The target is the Ner winged helix-turn-helix DNA-binding domain-containing protein from Gammaproteobacteria.

Target sequence: MNYESIHTALKSNDLNWCVAATAIGCSPALVMNVCARRTTSRKVANGLSALTGLSVSELFPDQPQYTEHGPSEARASKVEKARLLLSKSA

Starting nanobody, numbered sequentially along the chain: QVQLQESGGGLVQAGGSLRLSCAASGISLSDRWTAWYRQTPGKQRERIAIILPSNFTNYVDSVKGRFTISRDDAKNTMYLQMNSLIPEDTAVYYCNLQDETDYDSRRFWGRGTQVTVSS

Folding the sequences together gives this model.
């Protein structure tokens, strides 16, 4: 979705940029810049999904990194698999 | 370590009410995004309610006006009050905790609790 469409989706939920930013826990400038594709923020993308009820992939189809698992999730999964293997050898 | 434990599921008649609880340990809910999801067999999990640290809440249309998400920070517990239940609400309900940064994405899930609504 482009900047204007995201703004319209917020208005449909009785929100403006300032209220949305307060709810997410960031500056209005950051929210607007993420929507305009001037910068990226996973926190803002997930927050806009919460506020609009739309998926992150619908809001930001051009930003696939928002839906990818982070390195810590991948690392945690590998550690858990290793722990499981060790418990089987006991 | 972070643990989420759901409770309060069960069998209820249509039109009835249930209150789900999600007790967290190893992490505070008050600074995180917390949500309820539900899943029916053969379908993907659907986020039905979310509460942000600012106390902003949102719901999917199918539960608006019937379900209420809330948080008790003193008990480190999240709740879902479910009123006017219908058979279509039958699902496994999961609590979800999200602690997201630009470098690190931590998402925690409970085991789920079954809710069955009979006609």

All structures and binding outcomes here were predicted by computation, not measured.

## Variant 1: D104I, S105E

Swapped into the starting design, the CDR3 changes D104I and S105E impaired predicted binding. Neither design could be placed reliably on the target, so contacts offered no explanation. The starting design remained the current lead.

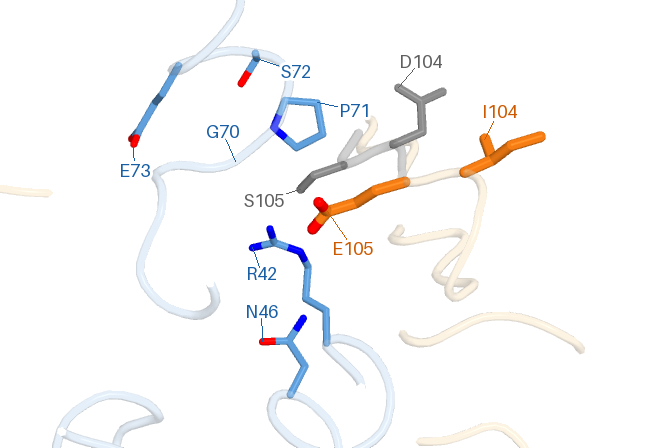
D104I and S105E near target Arg42, Asn46 and Pro71, with old side chains gray, new ones orange and target residues blue. Here and below, any dashes link polar atoms that lie close in one sampled model; the text follows the consensus of the predictions, so the two can differ.

## Variant 2: W33H, L52W

The binder was altered by W33H in CDR1 and L52W in CDR2, and its predicted grip loosened. One side chain became smaller and more polar, the other bulkier. With the binding position still uncertain, neither could be blamed, and both were dropped.

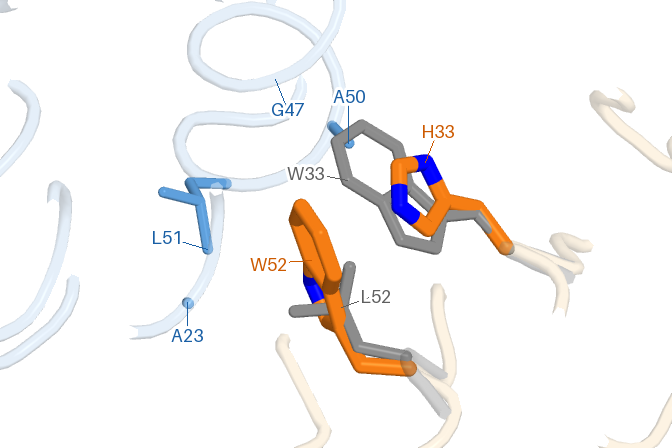
W33H and L52W near target Ala23, Ala50 and Leu51, with the old binder overlaid on the new pose.

## Variant 3: R32V, D99F

The complex bearing R32V in CDR1 and D99F in CDR3 was predicted to be tighter than the starting one. A credible binding position emerged, yet neither new hydrophobic residue touched the target consistently. Any benefit may have been indirect, perhaps through loop shape. This variant became the current lead.

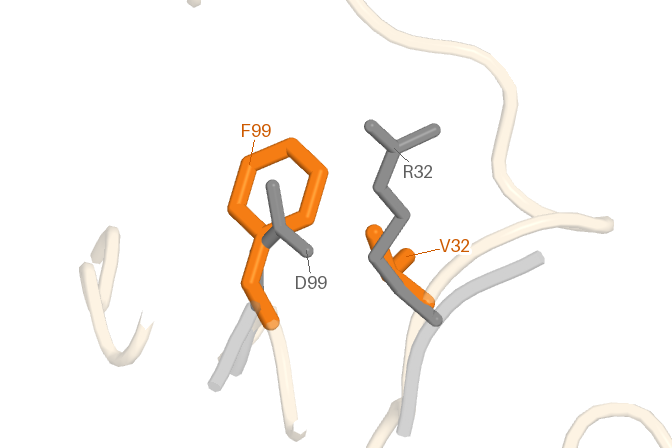
R32V and D99F, with no target residue close enough to draw.

## Variant 4: S54R, S105R

For S54R with S105R, the computed verdict was detrimental. In CDR2, Ser54 had rested against the target's Ala23 and hydrogen-bonded to its backbone, while Ser105 had grazed the target's Arg42. The variant had no dependable placement and was discarded. Long cationic side chains may have crowded these sites or, at position 105, repelled Arg42.

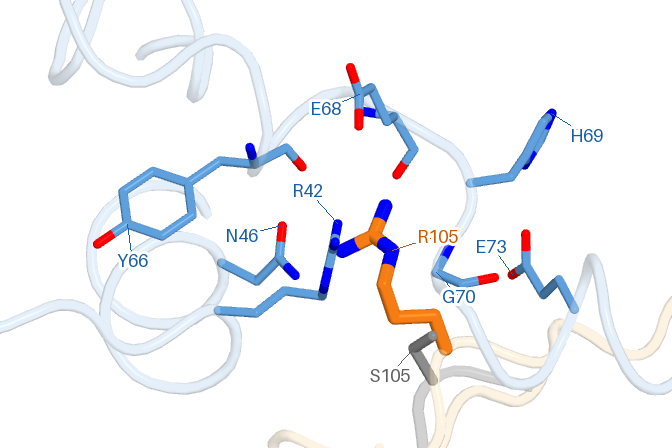
S105R near target Arg42, Asn46 and His69, overlaid on the earlier pose.

## Variant 5: L52R

Benchmarked against the current lead, L52R ranked far lower for predicted binding. Leu52 had lightly touched the target's Ala23, Ile24 and Ala50; with arginine, the binder's position became uncertain. That nonpolar patch probably offered nothing to compensate for burying a charge, so even light contact could constrain the chemistry. Leucine stayed.

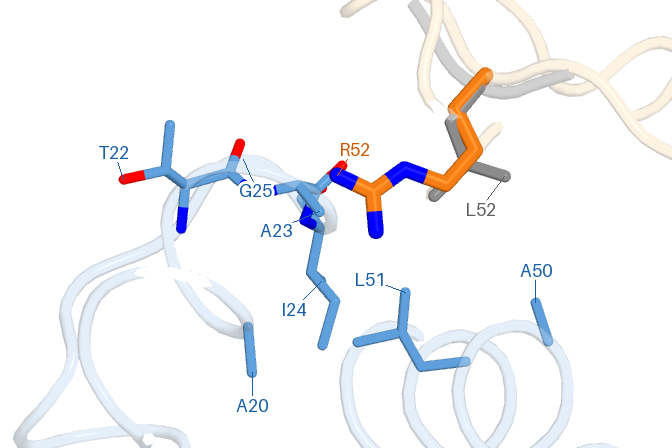
L52R near target Ala23, Ile24 and Ala50, overlaid on the earlier pose.

## Variant 6: E100V

Introduced into the current lead, E100V in CDR3 greatly boosted predicted binding. Glu100 had contacted and hydrogen-bonded to the target's Asn46, whereas valine nestled against both Lys43 and Asn46. The binder shifted: its Ser54 let go of Ala23, and its Trp33 left Asn46 for the target's Ala23, Ile24 and Ala50. Seating that aromatic ring on a nonpolar surface plausibly outweighed the lost hydrogen bonds. The change was kept.

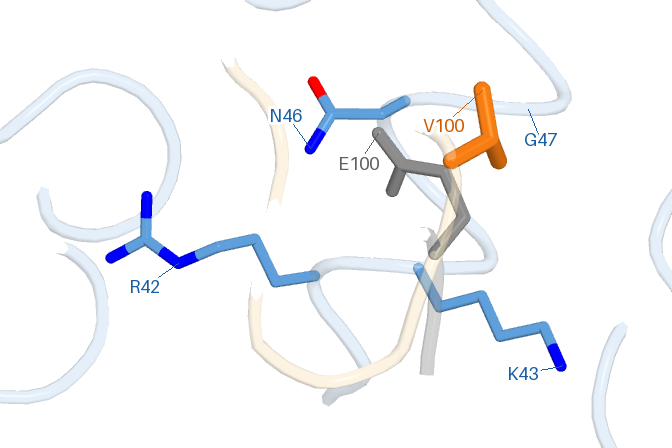
E100V near target Arg42, Lys43, Asn46 and Gly47.

## Variant 7: D104I

The binder was altered by D104I alone, and its modeled grip loosened greatly. Asp104 had lain against the target's Ala76. In a shifted complex, isoleucine only brushed the target's Arg42, His69 and Ser77. A branched hydrophobic residue may have suited these polar surroundings or the loop's shape poorly. Aspartate was retained.

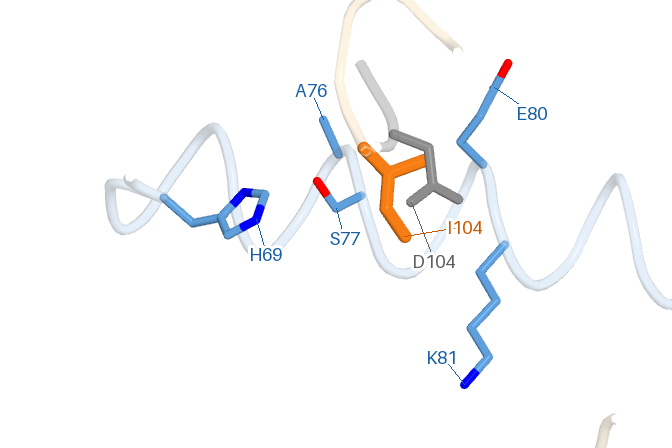
D104I near target His69, Ala76 and Ser77.

## Variant 8: S105R, R106L

The complex bearing S105R and R106L was predicted to be far looser than the current lead's. Ser105 had sat against the target's Arg42, and Arg106 had skimmed its Glu73. No reliable arrangement survived. Charge repulsion from Arg42 was again possible, but could not be separated from the loss of Arg106. Both changes were dropped.

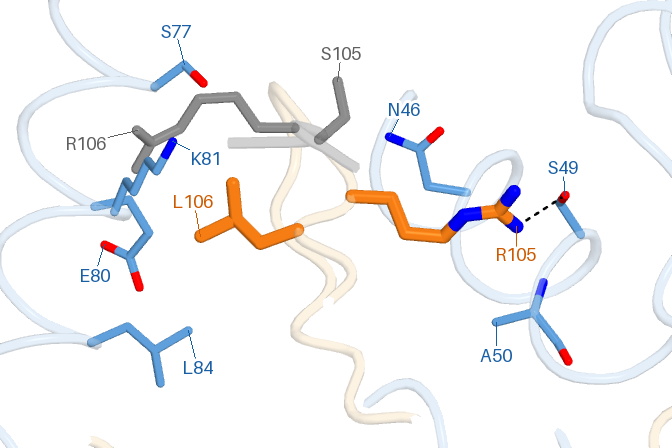
S105R and R106L near target Asn46, Ser49 and Glu80.

## Variant 9: S54T, D102E, Y103D

For S54T, D102E and Y103D together, the computed verdict was beneficial. Glu102 kept aspartate's contact with the target's Lys43 and added a hydrogen bond to its Ser41, plausibly through longer reach. Position 54 stayed without lasting contact, position 103 lost the target's Ala76, and the binder's Arg107 lost a hydrogen bond to target Ser49. All three changes were carried forward, though none could be credited individually.

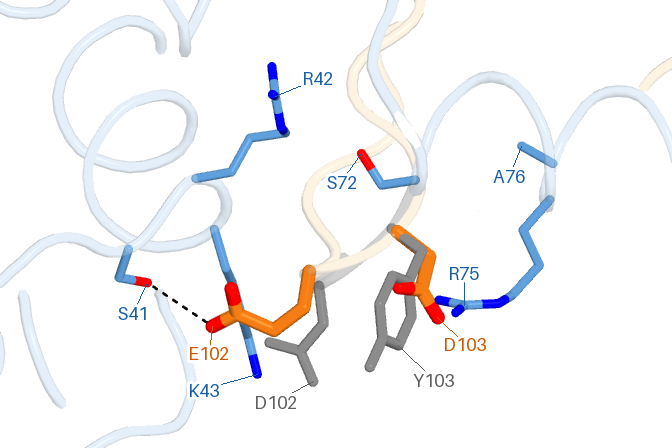
D102E and Y103D near target Ser41, Lys43 and Ala76.

## Variant 10: T101L, D103G, S105L

Compared with the current lead, the T101L, D103G and S105L variant ranked far lower for predicted binding. Thr101 had grazed the target's Arg42 and Lys43, Ser105 had leaned on Arg42, and Asp103 had lacked a persistent partner. The variant could not be positioned reliably and was set aside. Leucines may have fitted this polar region poorly, or glycine may have loosened the loop.

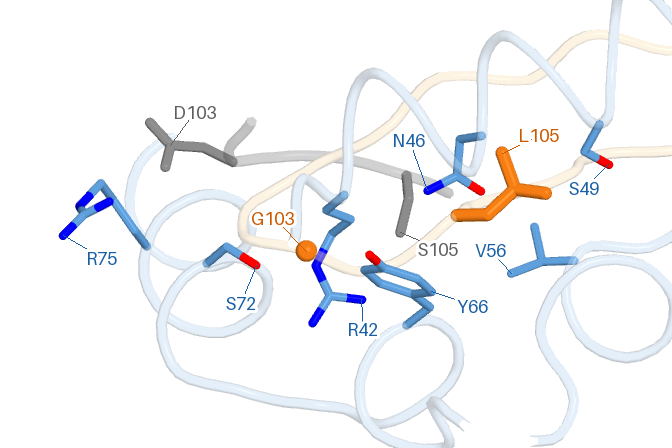
D103G and S105L near target Arg42, Asn46 and Ser72, overlaid on the earlier pose.

## Variant 11: G26N, F56E

Swapped into the current lead, G26N in CDR1 and F56E in CDR2 severely impaired predicted binding. Position 26 made no lasting contact either way. Phe56 had covered the target's Val19 and Ala23, which glutamate failed to do. The binder moved, its Gln98 losing a hydrogen bond to target Asn46 and its Ser105 leaving Arg42. Lost hydrophobic contact seemed the likelier cause, although neither change was tested alone. Neither was kept.

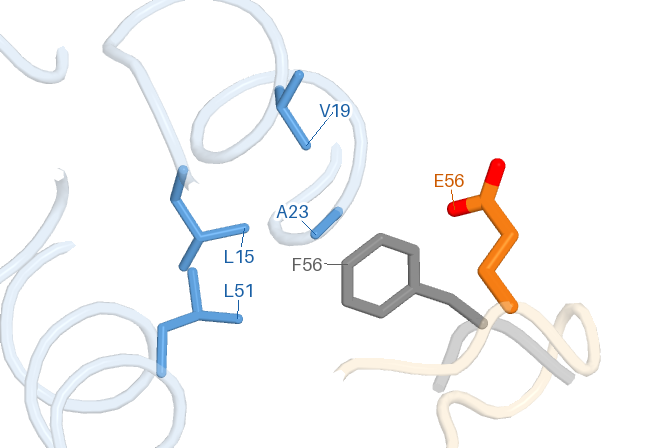
F56E near target Leu15, Val19, Ala23 and Leu51.

## Variant 12: V100T, D104L, S105E

The binder was altered by V100T, D104L and S105E, and its predicted grip loosened sharply. Val100 had rested on the target's Lys43 and Asn46, Ser105 had touched Arg42, and Asp104 had lacked stable contact. The placement became unreliable, obscuring the cause. Offering Arg42 an opposite charge was evidently insufficient in this combination, which was discarded.

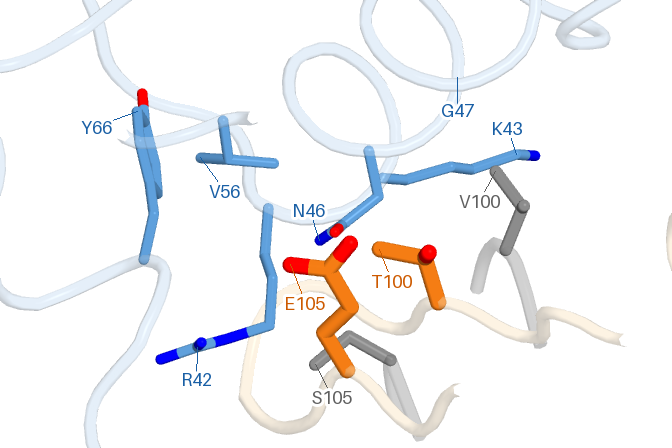
V100T and S105E near target Arg42, Lys43 and Asn46, overlaid on the earlier pose.

## Variant 13: T34M, S105T

The complex bearing T34M in CDR1 and S105T was predicted to be tighter than the current lead's. Position 34 had no consistent target contact before or after. Where serine had simply touched the target's Arg42, Thr105 hydrogen-bonded to Arg42 and His69, lay against Arg42 and Asn46, and also bonded to His69 backbone to backbone. Threonine's added methyl may have filled space while orienting the hydroxyl, though an indirect contribution from Met34 remained possible. Both changes joined the current lead.

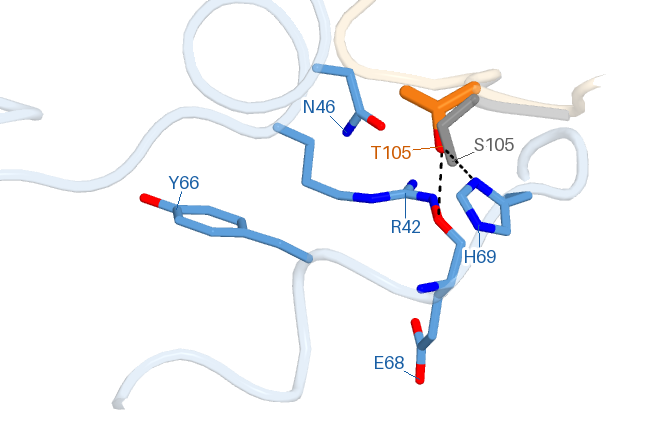
S105T near target Arg42, Asn46 and His69.

## Variant 14: V100I, E102D, D103L

For V100I, E102D and D103L, the computed verdict was strongly detrimental. By now Glu102 was hydrogen-bonding to the target's Ser41 and the backbone of Arg42 and Lys43; the shorter aspartate merely grazed Lys43. Position 100 traded target Lys43 for Asn46, and Leu103 only skimmed target Ser72, where aspartate had rested. The binder's Phe56 gained contact with target Leu15, but losing the Glu102 network probably mattered more. The current lead stood.

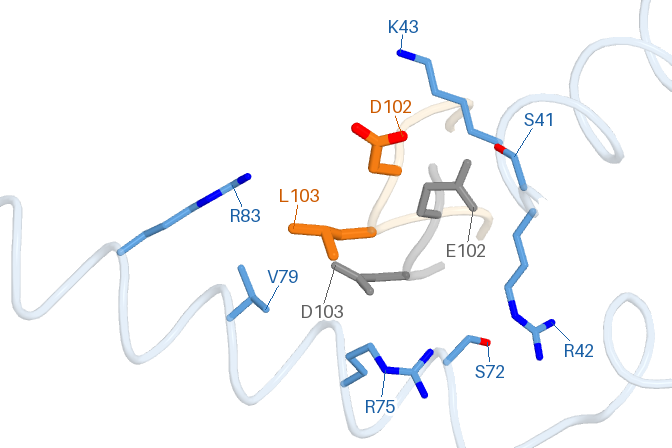
E102D and D103L near target Ser41, Arg42, Lys43 and Ser72.

## Variant 15: I50N, T105W

Benchmarked against the current lead, I50N in CDR2 with T105W ranked far lower for predicted binding. Asn50 kept isoleucine's contact with the target's Ala50 and added a hydrogen bond to its backbone. Trp105 touched the target's Arg42, His69 and Gly70 and bonded to the Glu68 backbone, but lacked threonine's hydrogen bonds. The binder shifted, moving its Trp33 from target Ala23, Ala50 and Leu51 to Lys43 and Asn46. The new contacts apparently could not repay these losses, and the pair was dropped.

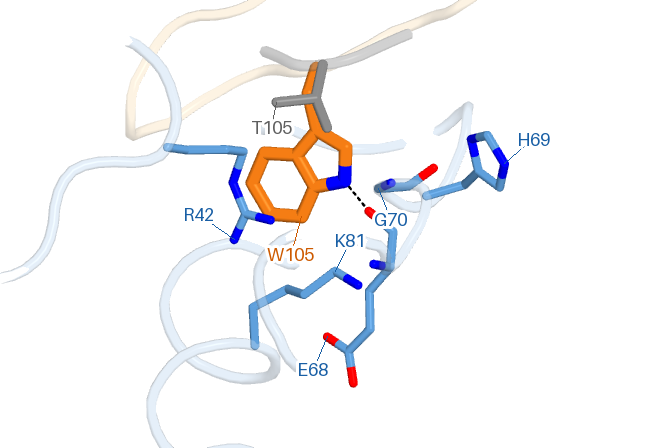
T105W near target Arg42, Glu68 and His69, with the old binder overlaid on the new pose.

## Variant 16: R106N

Placed in the current lead, R106N greatly impaired predicted binding. Arg106 had stretched along the target's His69, Gly70 and Pro71, while asparagine held no lasting contact. As the binder moved, its Trp33 lost target Ala23 and Leu51, and framework Arg47 lost its hydrogen bond to target Asn13. Phe56 gained nonpolar contacts, but arginine's long side chain seemed to steady the whole arrangement, and it stayed.

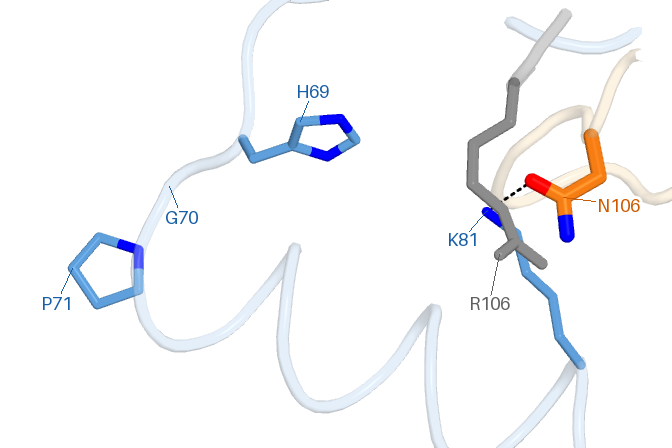
R106N near target His69, Gly70 and Pro71.

## Variant 17: L52R, E102D, T105S

The binder was altered by L52R, E102D and T105S, and its modeled grip loosened markedly. These replaced the leucine touching target Ala23 and the residues hydrogen-bonding around target Ser41, Arg42 and His69. No trustworthy placement remained, and the variant was discarded. L52R had been very damaging alone in an earlier design, so this said little about the two conservative changes.

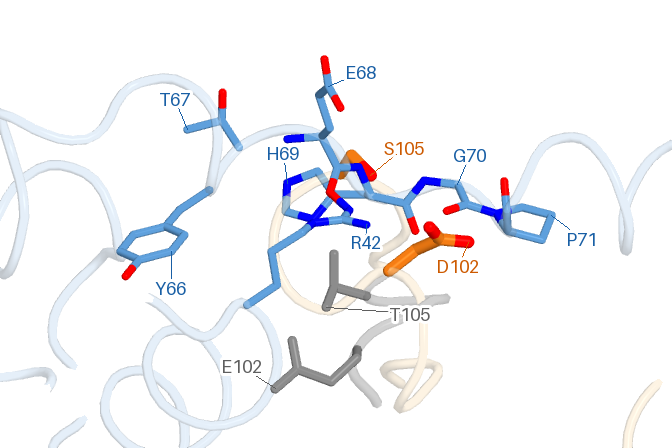
E102D and T105S near target Arg42, Glu68 and His69, overlaid on the earlier pose.

## Variant 18: N58V, R106Q

The complex bearing N58V in CDR2 and R106Q was predicted to be far looser than the current lead's. Valine touched the target's Asn13 but could not reproduce Asn58's hydrogen bond to its backbone. In a shifted complex, Gln106 left the target's His69, Gly70 and Pro71 and only brushed Ser77 and Lys81. This echoed R106N, suggesting that a neutral amide replaced arginine poorly, although N58V may have contributed. Neither change was kept.

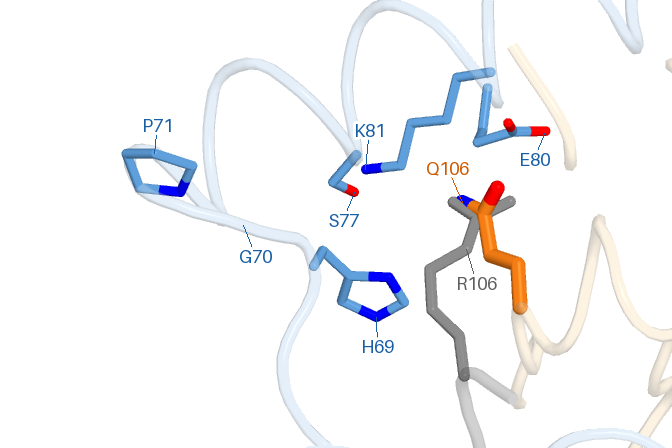
R106Q near target His69, Pro71, Ser77 and Lys81.

## What the predictions favored

The best design was variant 13, carrying R32V, T34M, S54T, D99F, E100V, D102E, Y103D and S105T. Its predicted binding far exceeded the start's, and its interface was modeled with confidence.

Final sequence: QVQLQESGGGLVQAGGSLRLSCAASGISLSDVWMAWYRQTPGKQRERIAIILPTNFTNYVDSVKGRFTISRDDAKNTMYLQMNSLIPEDTAVYYCNLQFVTEDDTRRFWGRGTQVTVSS

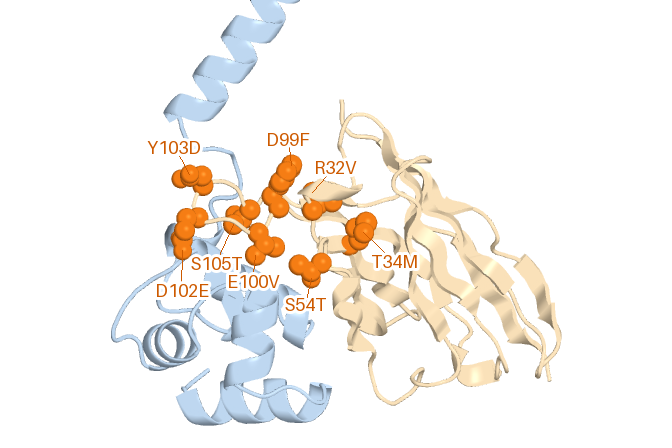
The final complex, with target pale blue, binder pale orange and side chains differing from the start as orange spheres.

The predictions favored hydrophobic side chains over the target's helical patch of Val19, Ala23, Ile24, Ala50 and Leu51, supplied by the binder's Trp33, Ile50, Leu52 and Phe56. At its edge, binder Arg47 and Asn58 hydrogen-bonded to target Asn13. Binder Lys64 formed a salt bridge with target Asp14, although binder Asp61 placed a like charge nearby.

In CDR3, they favored a compact valine at 100 against target Lys43, a glutamate long enough at 102 to reach target Ser41, and a small hydroxyl-bearing threonine at 105 bridging target Arg42 and His69. Gln98 supplied a hydrogen bond to target Asn46, while Asp104 and the long Arg106 lay along the target's loop around Pro71.

The clearest things to avoid, each tested alone, were arginine at binder position 52, isoleucine at 104, asparagine at 106 and glutamate at 100. Evidence from combined changes also argued against charge at 56, a shorter acid at 102, and large or charged residues at 105.